Biochemist: The target is a DUF4279 domain-containing protein from Alteromonadales: MACYLRVYGDDLNVIELLEAHNIKPSKIWKKGLPRFKSAPSKLNSNSGFNVLISGAEWDEFEKQKLDALKYLEEHKSTLSSIAMYSGVDSGYLDFGIEWRDVTVQCDSFPPNLIKLVGQIGFGIELSQYTPDEEDD

The starting nanobody, numbered sequentially along its chain, is: QVQLVESGGGLVQVGGSLRLSCVVSGSIFSLSIIGWYRQAPGKRREMVADINILDETVYAGSVKGRFTISRDNAKKTSYLQMNNVKPEDTGVYYCRLKYGRPYWGQGTQVTVSS

Structure prediction before any mutation:
Amino acid sequence: MACYLRVYGDDLNVIELLEAHNIKPSKIWKKGLPRFKSAPSKLNSNSGFNVLISGAEWDEFEKQKLDALKYLEEHKSTLSSIAMYSGVDSGYLDFGIEWRDVTVQCDSFPPNLIKLVGQIGFGIELSQYTPDEEDD
Amino acid sequence: QVQLVESGGGLVQVGGSLRLSCVVSGSIFSLSIIGWYRQAPGKRREMVADINILDETVYAGSVKGRFTISRDNAKKTSYLQMNNVKPEDTGVYYCRLKYGRPYWGQGTQVTVSS
Repeated sequence: MACYLRVYGDDLNVIELLEAHNIKPSKIWKKGLPRFKSAPSKLNSNSGFNVLISGAEWDEFEKQKLDALKYLEEHKSTLSSIAMYSGVDSGYLDFGIEWRDVTVQCDSFPPNLIKLVGQIGFGIELSQYTPDEEDD
Repeated sequence: QVQLVESGGGLVQVGGSLRLSCVVSGSIFSLSIIGWYRQAPGKRREMVADINILDETVYAGSVKGRFTISRDNAKKTSYLQMNNVKPEDTGVYYCRLKYGRPYWGQGTQVTVSS
């Protein structure tokens, strides 16, 4: 699990958007098509795409944030255009992190990352996973 | 709750001008992408113009050079200045605010007469 950019909308022509911005997506989905191959009766409620921003693992949250900041700085103009593209309803950076063995888990974002995401018009999602583990 | 109220629509002659306004209730206006969409009879709703929190703008090709979007954060209002209007500009104009998700106004009718 890693950091992904997700962009979607109810009336989004996702192929047109990707071609207009020369974006190489990791995944595309279209409204009305099956969401999962294993559950073809569950249909997408919107159209969109995601991009792998950081391949850093769940326990490498600091690296995910650094990779995201570099990506946003490098692509700010393009991402701002995407956020204002016809049919785009939402955009998020999704960070995947693990639950740690601590009483209270604090996960923080640097001010410049927060500012840049907001200026582009995107939000932040934090996906929190319990590790699959085989304790000895 | 967030409410968007459009005004300024009506009848305008070909080549004329019209200014649409969208007043947004709530504190999120200055934190949002604001846009104008339109829907002509028998057509899909399409983007006309968007403006982000840095006042960067995007326009549909069919209106570029004729329409201008702007925002006034103090008044929580977005404007769409429509100049040199054409019959093709006839439709219902919707204000849209994006703050995590889209919020829509009820629309205002613009009719361009020849």

Structural biologist: All structures and binding effects here are computed predictions, not measurements.

Biochemist: Following D50S in the nanobody's CDR2, how does binding compare with the starting design?

Structural biologist: It is predicted to be far worse. D50 rests against the target's M84, a helix residue. Serine is shorter and uncharged, but this design has no reliable pose to show what that changes. The starting design remains the current lead.

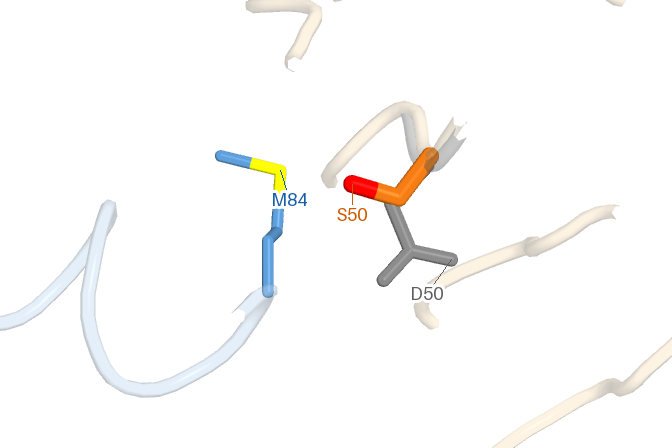
D50S is overlaid on the earlier pose beside target M84, with the old side chain gray, the new one orange and target residues blue. These views use one predicted model apiece and draw its polar contacts as dashes; some don't hold up in repeat predictions, and the text doesn't count them.

Biochemist: Were the binder to carry I51T and L54E, how would it fare?

Structural biologist: Likely far worse than the current lead. In CDR2, I51 grazes target M84 and L54 lies against target Q119. Both hydrophobic side chains become polar, and without a dependable complex, neither can be singled out.

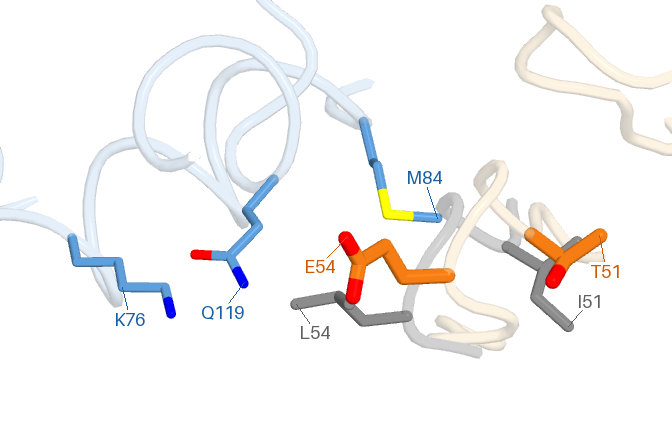
L54E and I51T are shown with target K76, M84 and Q119.

Biochemist: Does the design with L54P and P102A retain less affinity?

Structural biologist: Yes, far less is predicted, and its placement is uncertain. Proline restricts the backbone where L54 meets target Q119, while alanine removes the CDR3 ring resting on target D89. Either might alter a loop's shape.

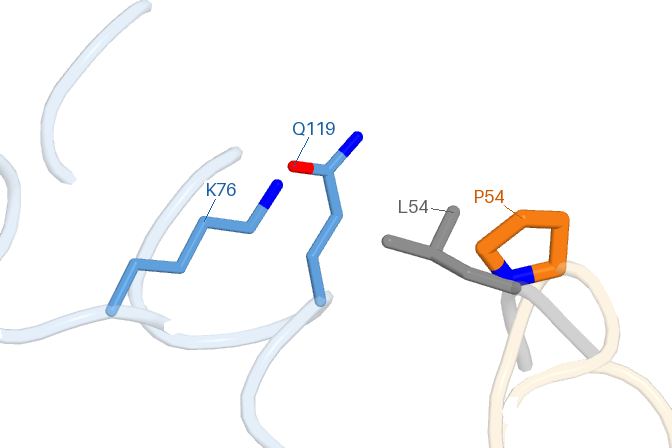
L54P is laid onto the earlier pose near target K76 and Q119.

Biochemist: Do D50R and G100K help, hurt or make no difference?

Structural biologist: They hurt badly in the prediction, leaving no convincing pose. Arginine reverses the charge beside target M84. In CDR3, G100 hydrogen-bonds through its backbone to target S90 and Y92, an arrangement that may leave little room for lysine.

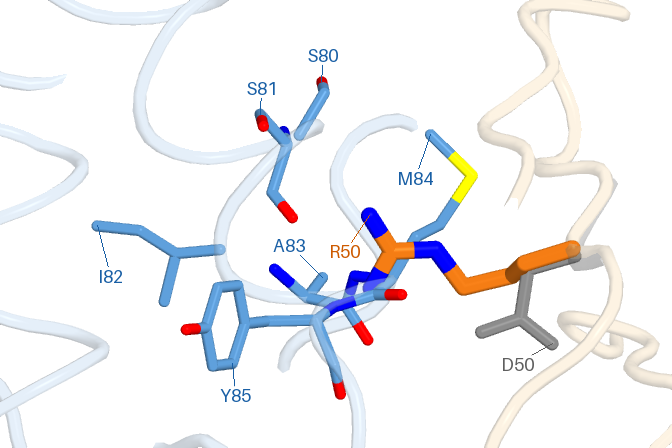
D50R is overlaid on the earlier pose beside target S80 through Y85.

Biochemist: What is the expected outcome of E56M?

Structural biologist: Probably diminished binding. E56 in CDR2 only brushes target S80 and M84. Methionine could offer more nonpolar surface, but no clear binding mode emerges, so the contacts don't explain the loss.

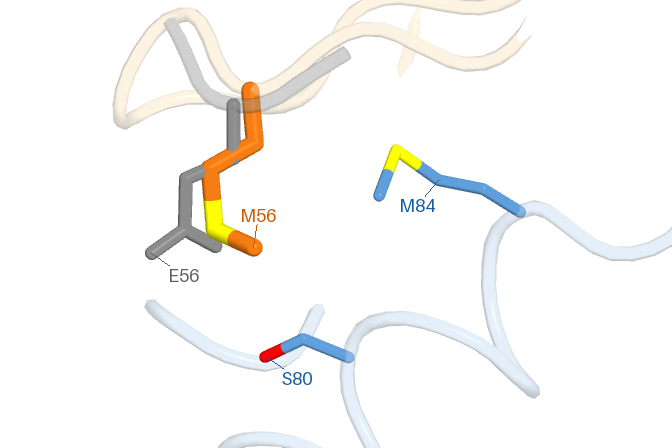
E56M is shown with target S80 and M84.

Biochemist: Are L54E, V58L and K98N together a good or bad idea?

Structural biologist: A good one: predicted affinity rises, and this becomes the current lead. E54 and L58 keep their predecessors' contacts with target Q119 and M84, respectively. In CDR3, K98 hydrogen-bonds to the target backbone at A83 and V88, whereas the shorter N98 bonds to it at D89. Framework M47 also gains a backbone hydrogen bond to target S86. The fit along that loop may improve, though no single mutation can take credit.

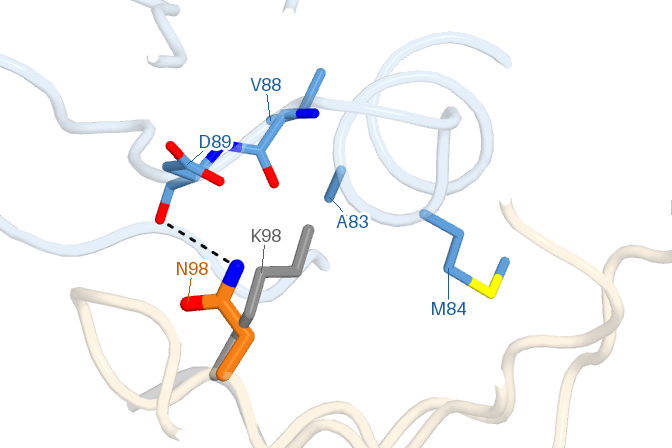
K98N is shown with target A83, M84, V88 and D89.

Biochemist: After N52Y, I53F and R101Y, how does binding compare with that lead?

Structural biologist: It is modelled as much worse, with no settled pose. N52 sits against target M84, I53 meets target Q119, and R101 in CDR3 skims target D89 and S90. The aromatic rings may be hard to accommodate.

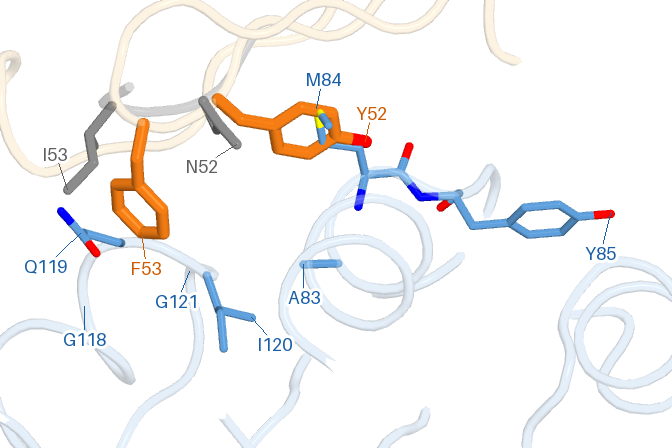
N52Y and I53F are overlaid on the earlier pose near target M84, Q119 and their neighbors.

Biochemist: How would the binder fare with N52E, R101N and P102Y?

Structural biologist: Likely far worse. These put a charge beside target M84, remove a positive charge near target D89 and replace the proline touching that aspartate. Repulsion or crowding could contribute, but the complex is too uncertain to tell.

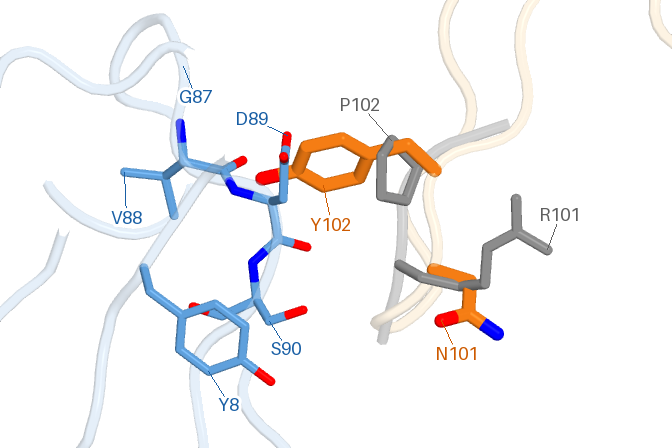
R101N and P102Y are laid onto the earlier pose near target Y8 and G87 through S90.

Biochemist: Does E56M on the current lead leave it with less affinity?

Structural biologist: No, it is predicted to hold more, and the mutation is kept. Where glutamate only grazes target S80 and M84, methionine settles against both, plausibly because its flexible, nonpolar chain suits that helix surface. The binder's E54 also gains a salt bridge to target K76. Since E56M hurts the starting design, its benefit apparently depends on one or more of L54E, V58L and K98N.

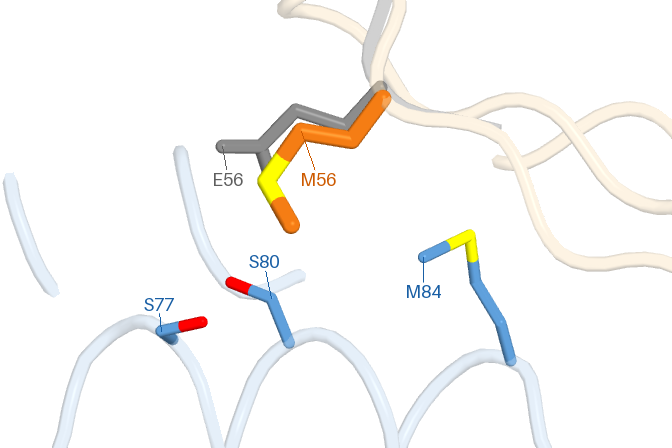
E56M is shown with target S77, S80 and M84.

Biochemist: How do you rate I51T alone: helpful, harmful or neutral?

Structural biologist: Very harmful to predicted binding, with no trustworthy pose. I51 hardly reaches target M84, so direct contact explains little. The effect may involve how CDR2 is supported.

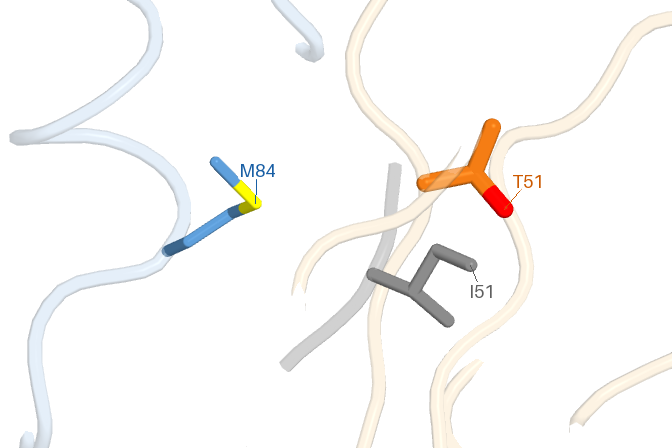
I51T is shown beside target M84.

Biochemist: What should we expect from N52Q and N98D?

Structural biologist: Probably much weaker binding. Glutamine lengthens the side chain against target M84. Aspartate, unlike asparagine, has no side-chain hydrogen to donate to the backbone of target D89, and it brings like charges together. With the pose unresolved, either mutation could be responsible.

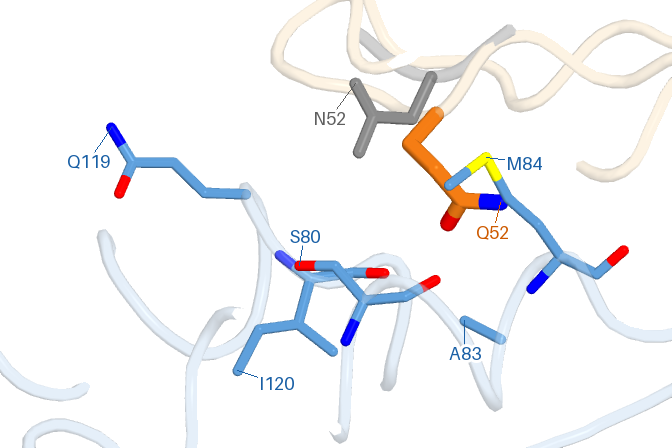
N52Q is overlaid on the earlier pose near target A83, M84 and Q119.

Biochemist: I53P, E54D and L58V: good idea or bad?

Structural biologist: Bad, as computed binding drops. D54 preserves the salt bridge to target K76, and V58 still touches target M84. However, neither P53 nor D54 keeps the packing against target Q119, which may account for the decline.

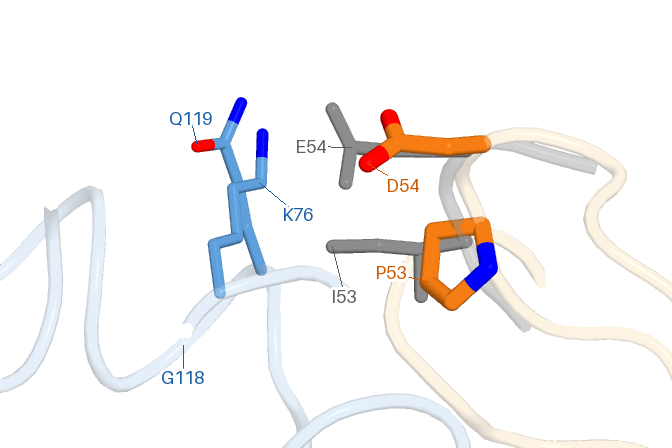
E54D and I53P are shown with target K76, G118 and Q119.

Biochemist: Following I51P, M56L and L58E, how does the binder compare with the current lead?

Structural biologist: It is predicted to bind far worse and cannot be placed reliably. Proline may distort CDR2, leucine reshapes the contact with target S80 and M84, and glutamate puts a charge where L58 meets that methionine. Their effects can't be separated.

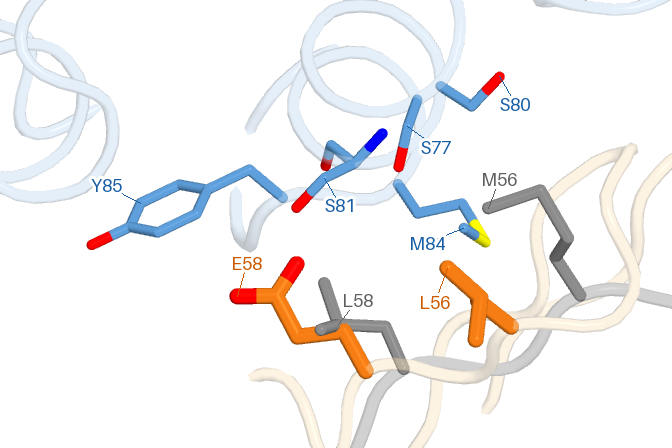
M56L and L58E are laid onto the earlier pose near target S80, M84 and Y85.

Biochemist: Were it to carry I53Y, L58V and G100E, how would it do?

Structural biologist: Likely far worse, with no well-defined complex. Tyrosine adds bulk at target Q119, and valine offers less to target M84. Replacing G100 may again disturb the backbone bonds to target S90 and Y92, though that mutation isn't isolated.

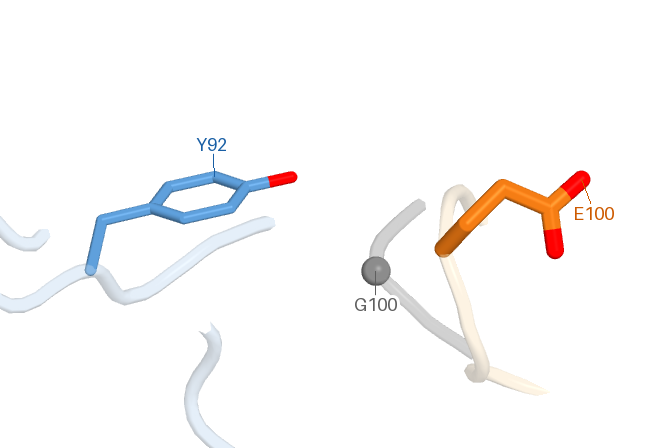
G100E is overlaid on the earlier pose beside target Y92.

Biochemist: Does combining D50S and I51T leave less affinity than the current lead has?

Structural biologist: No, predicted affinity is higher, and both are carried forward. S50 keeps the packing on target M84 and adds a hydrogen bond to its backbone, while T51 still only grazes it. The binder's L58 gains contact with target Y85, and framework Y37 with target S86.

The smaller serine may let these surfaces settle closer in this setting. Yet I51T alone is strongly disfavored on the same lead, as is D50S on the starting design, and the contacts don't fully explain that dependence on context.

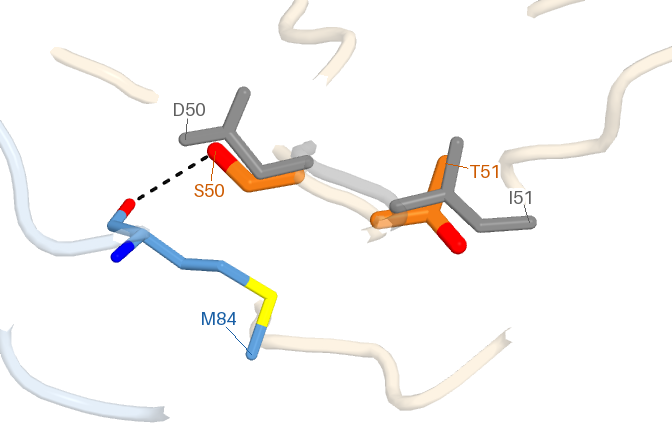
D50S and I51T are shown beside target M84.

Biochemist: Do L58R and R96F help, hurt or change nothing?

Structural biologist: They are expected to hurt greatly. R58 keeps the contacts with target M84 and Y85 and even adds a hydrogen bond to target S81. But in CDR3, R96 bonds to the backbone of target V88 and forms a salt bridge with target D89, whereas F96 makes no lasting contact. Losing that polar anchor seems the likelier cause.

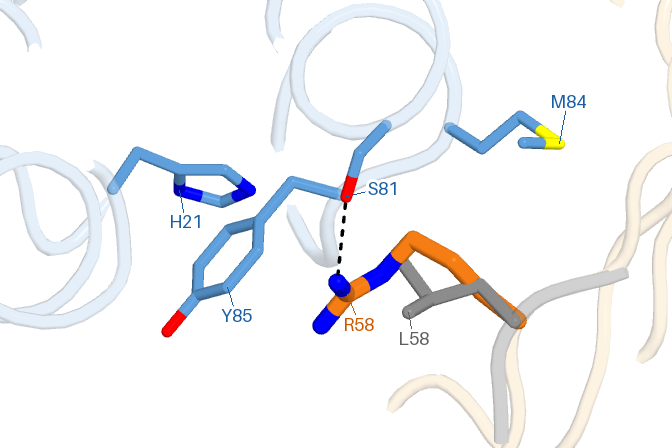
L58R is shown with target H21, S81, M84 and Y85.

Biochemist: What is the expected outcome of I33P and I53P?

Structural biologist: Probably greatly diminished binding. In CDR1, I33 lies against target A83 and M84, but P33 touches target G121 instead, and P53 loses target Q119. The binder also loses Y37's packing and M47's hydrogen bond at target S86, along with S50's packing on target M84. The prolines may shift the whole binding face.

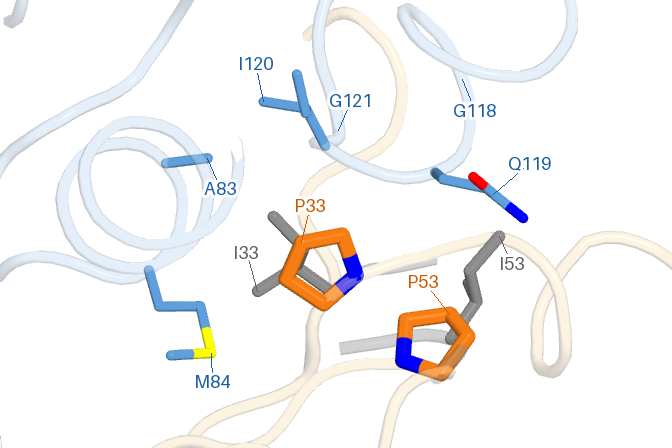
I33P and I53P are shown with target A83, M84, Q119 and G121.

Biochemist: Which design is best overall?

Structural biologist: The one carrying D50S, I51T, L54E, E56M, V58L and K98N. It has a confidently modelled interface and is predicted to bind far better than the start: QVQLVESGGGLVQVGGSLRLSCVVSGSIFSLSIIGWYRQAPGKRREMVASTNIEDMTLYAGSVKGRFTISRDNAKKTSYLQMNNVKPEDTGVYYCRLNYGRPYWGQGTQVTVSS

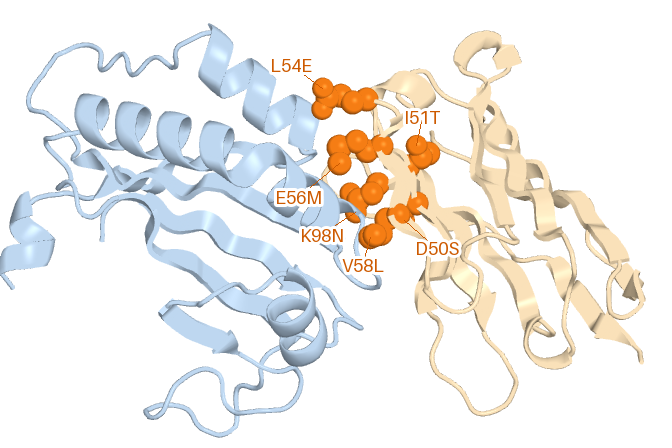
The final complex shows the target in pale blue and the binder in pale orange, with side chains that differ from the start as orange spheres.

Biochemist: So what does this target want from a binder?

Structural biologist: The predictions favor surrounding target M84 with the nonpolar side chains of I33, M56 and L58, alongside the small, polar S50 and N52. Nearby, they favor hydrophobic I53 against target Q119, and a glutamate at binder position 54 that reaches both target Q119 and K76.

Along the target's loop and strand from S86 to Y92, they favor hydrogen bonds, many involving backbone. The binder supplies these through the side chains of Y37, R96 and N98 and the backbones of M47 and G100. Its R96 also pairs with the charge of target D89, against which the binder's P102 rests.

They disfavor designs that put proline into CDR1 or CDR2, enlarge the binder's N52 or G100, or replace its R96 or P102, although that evidence comes from combined mutations. Context matters too: the predictions favor S50 and T51 as a pair, and M56 in the company of E54, L58 and N98.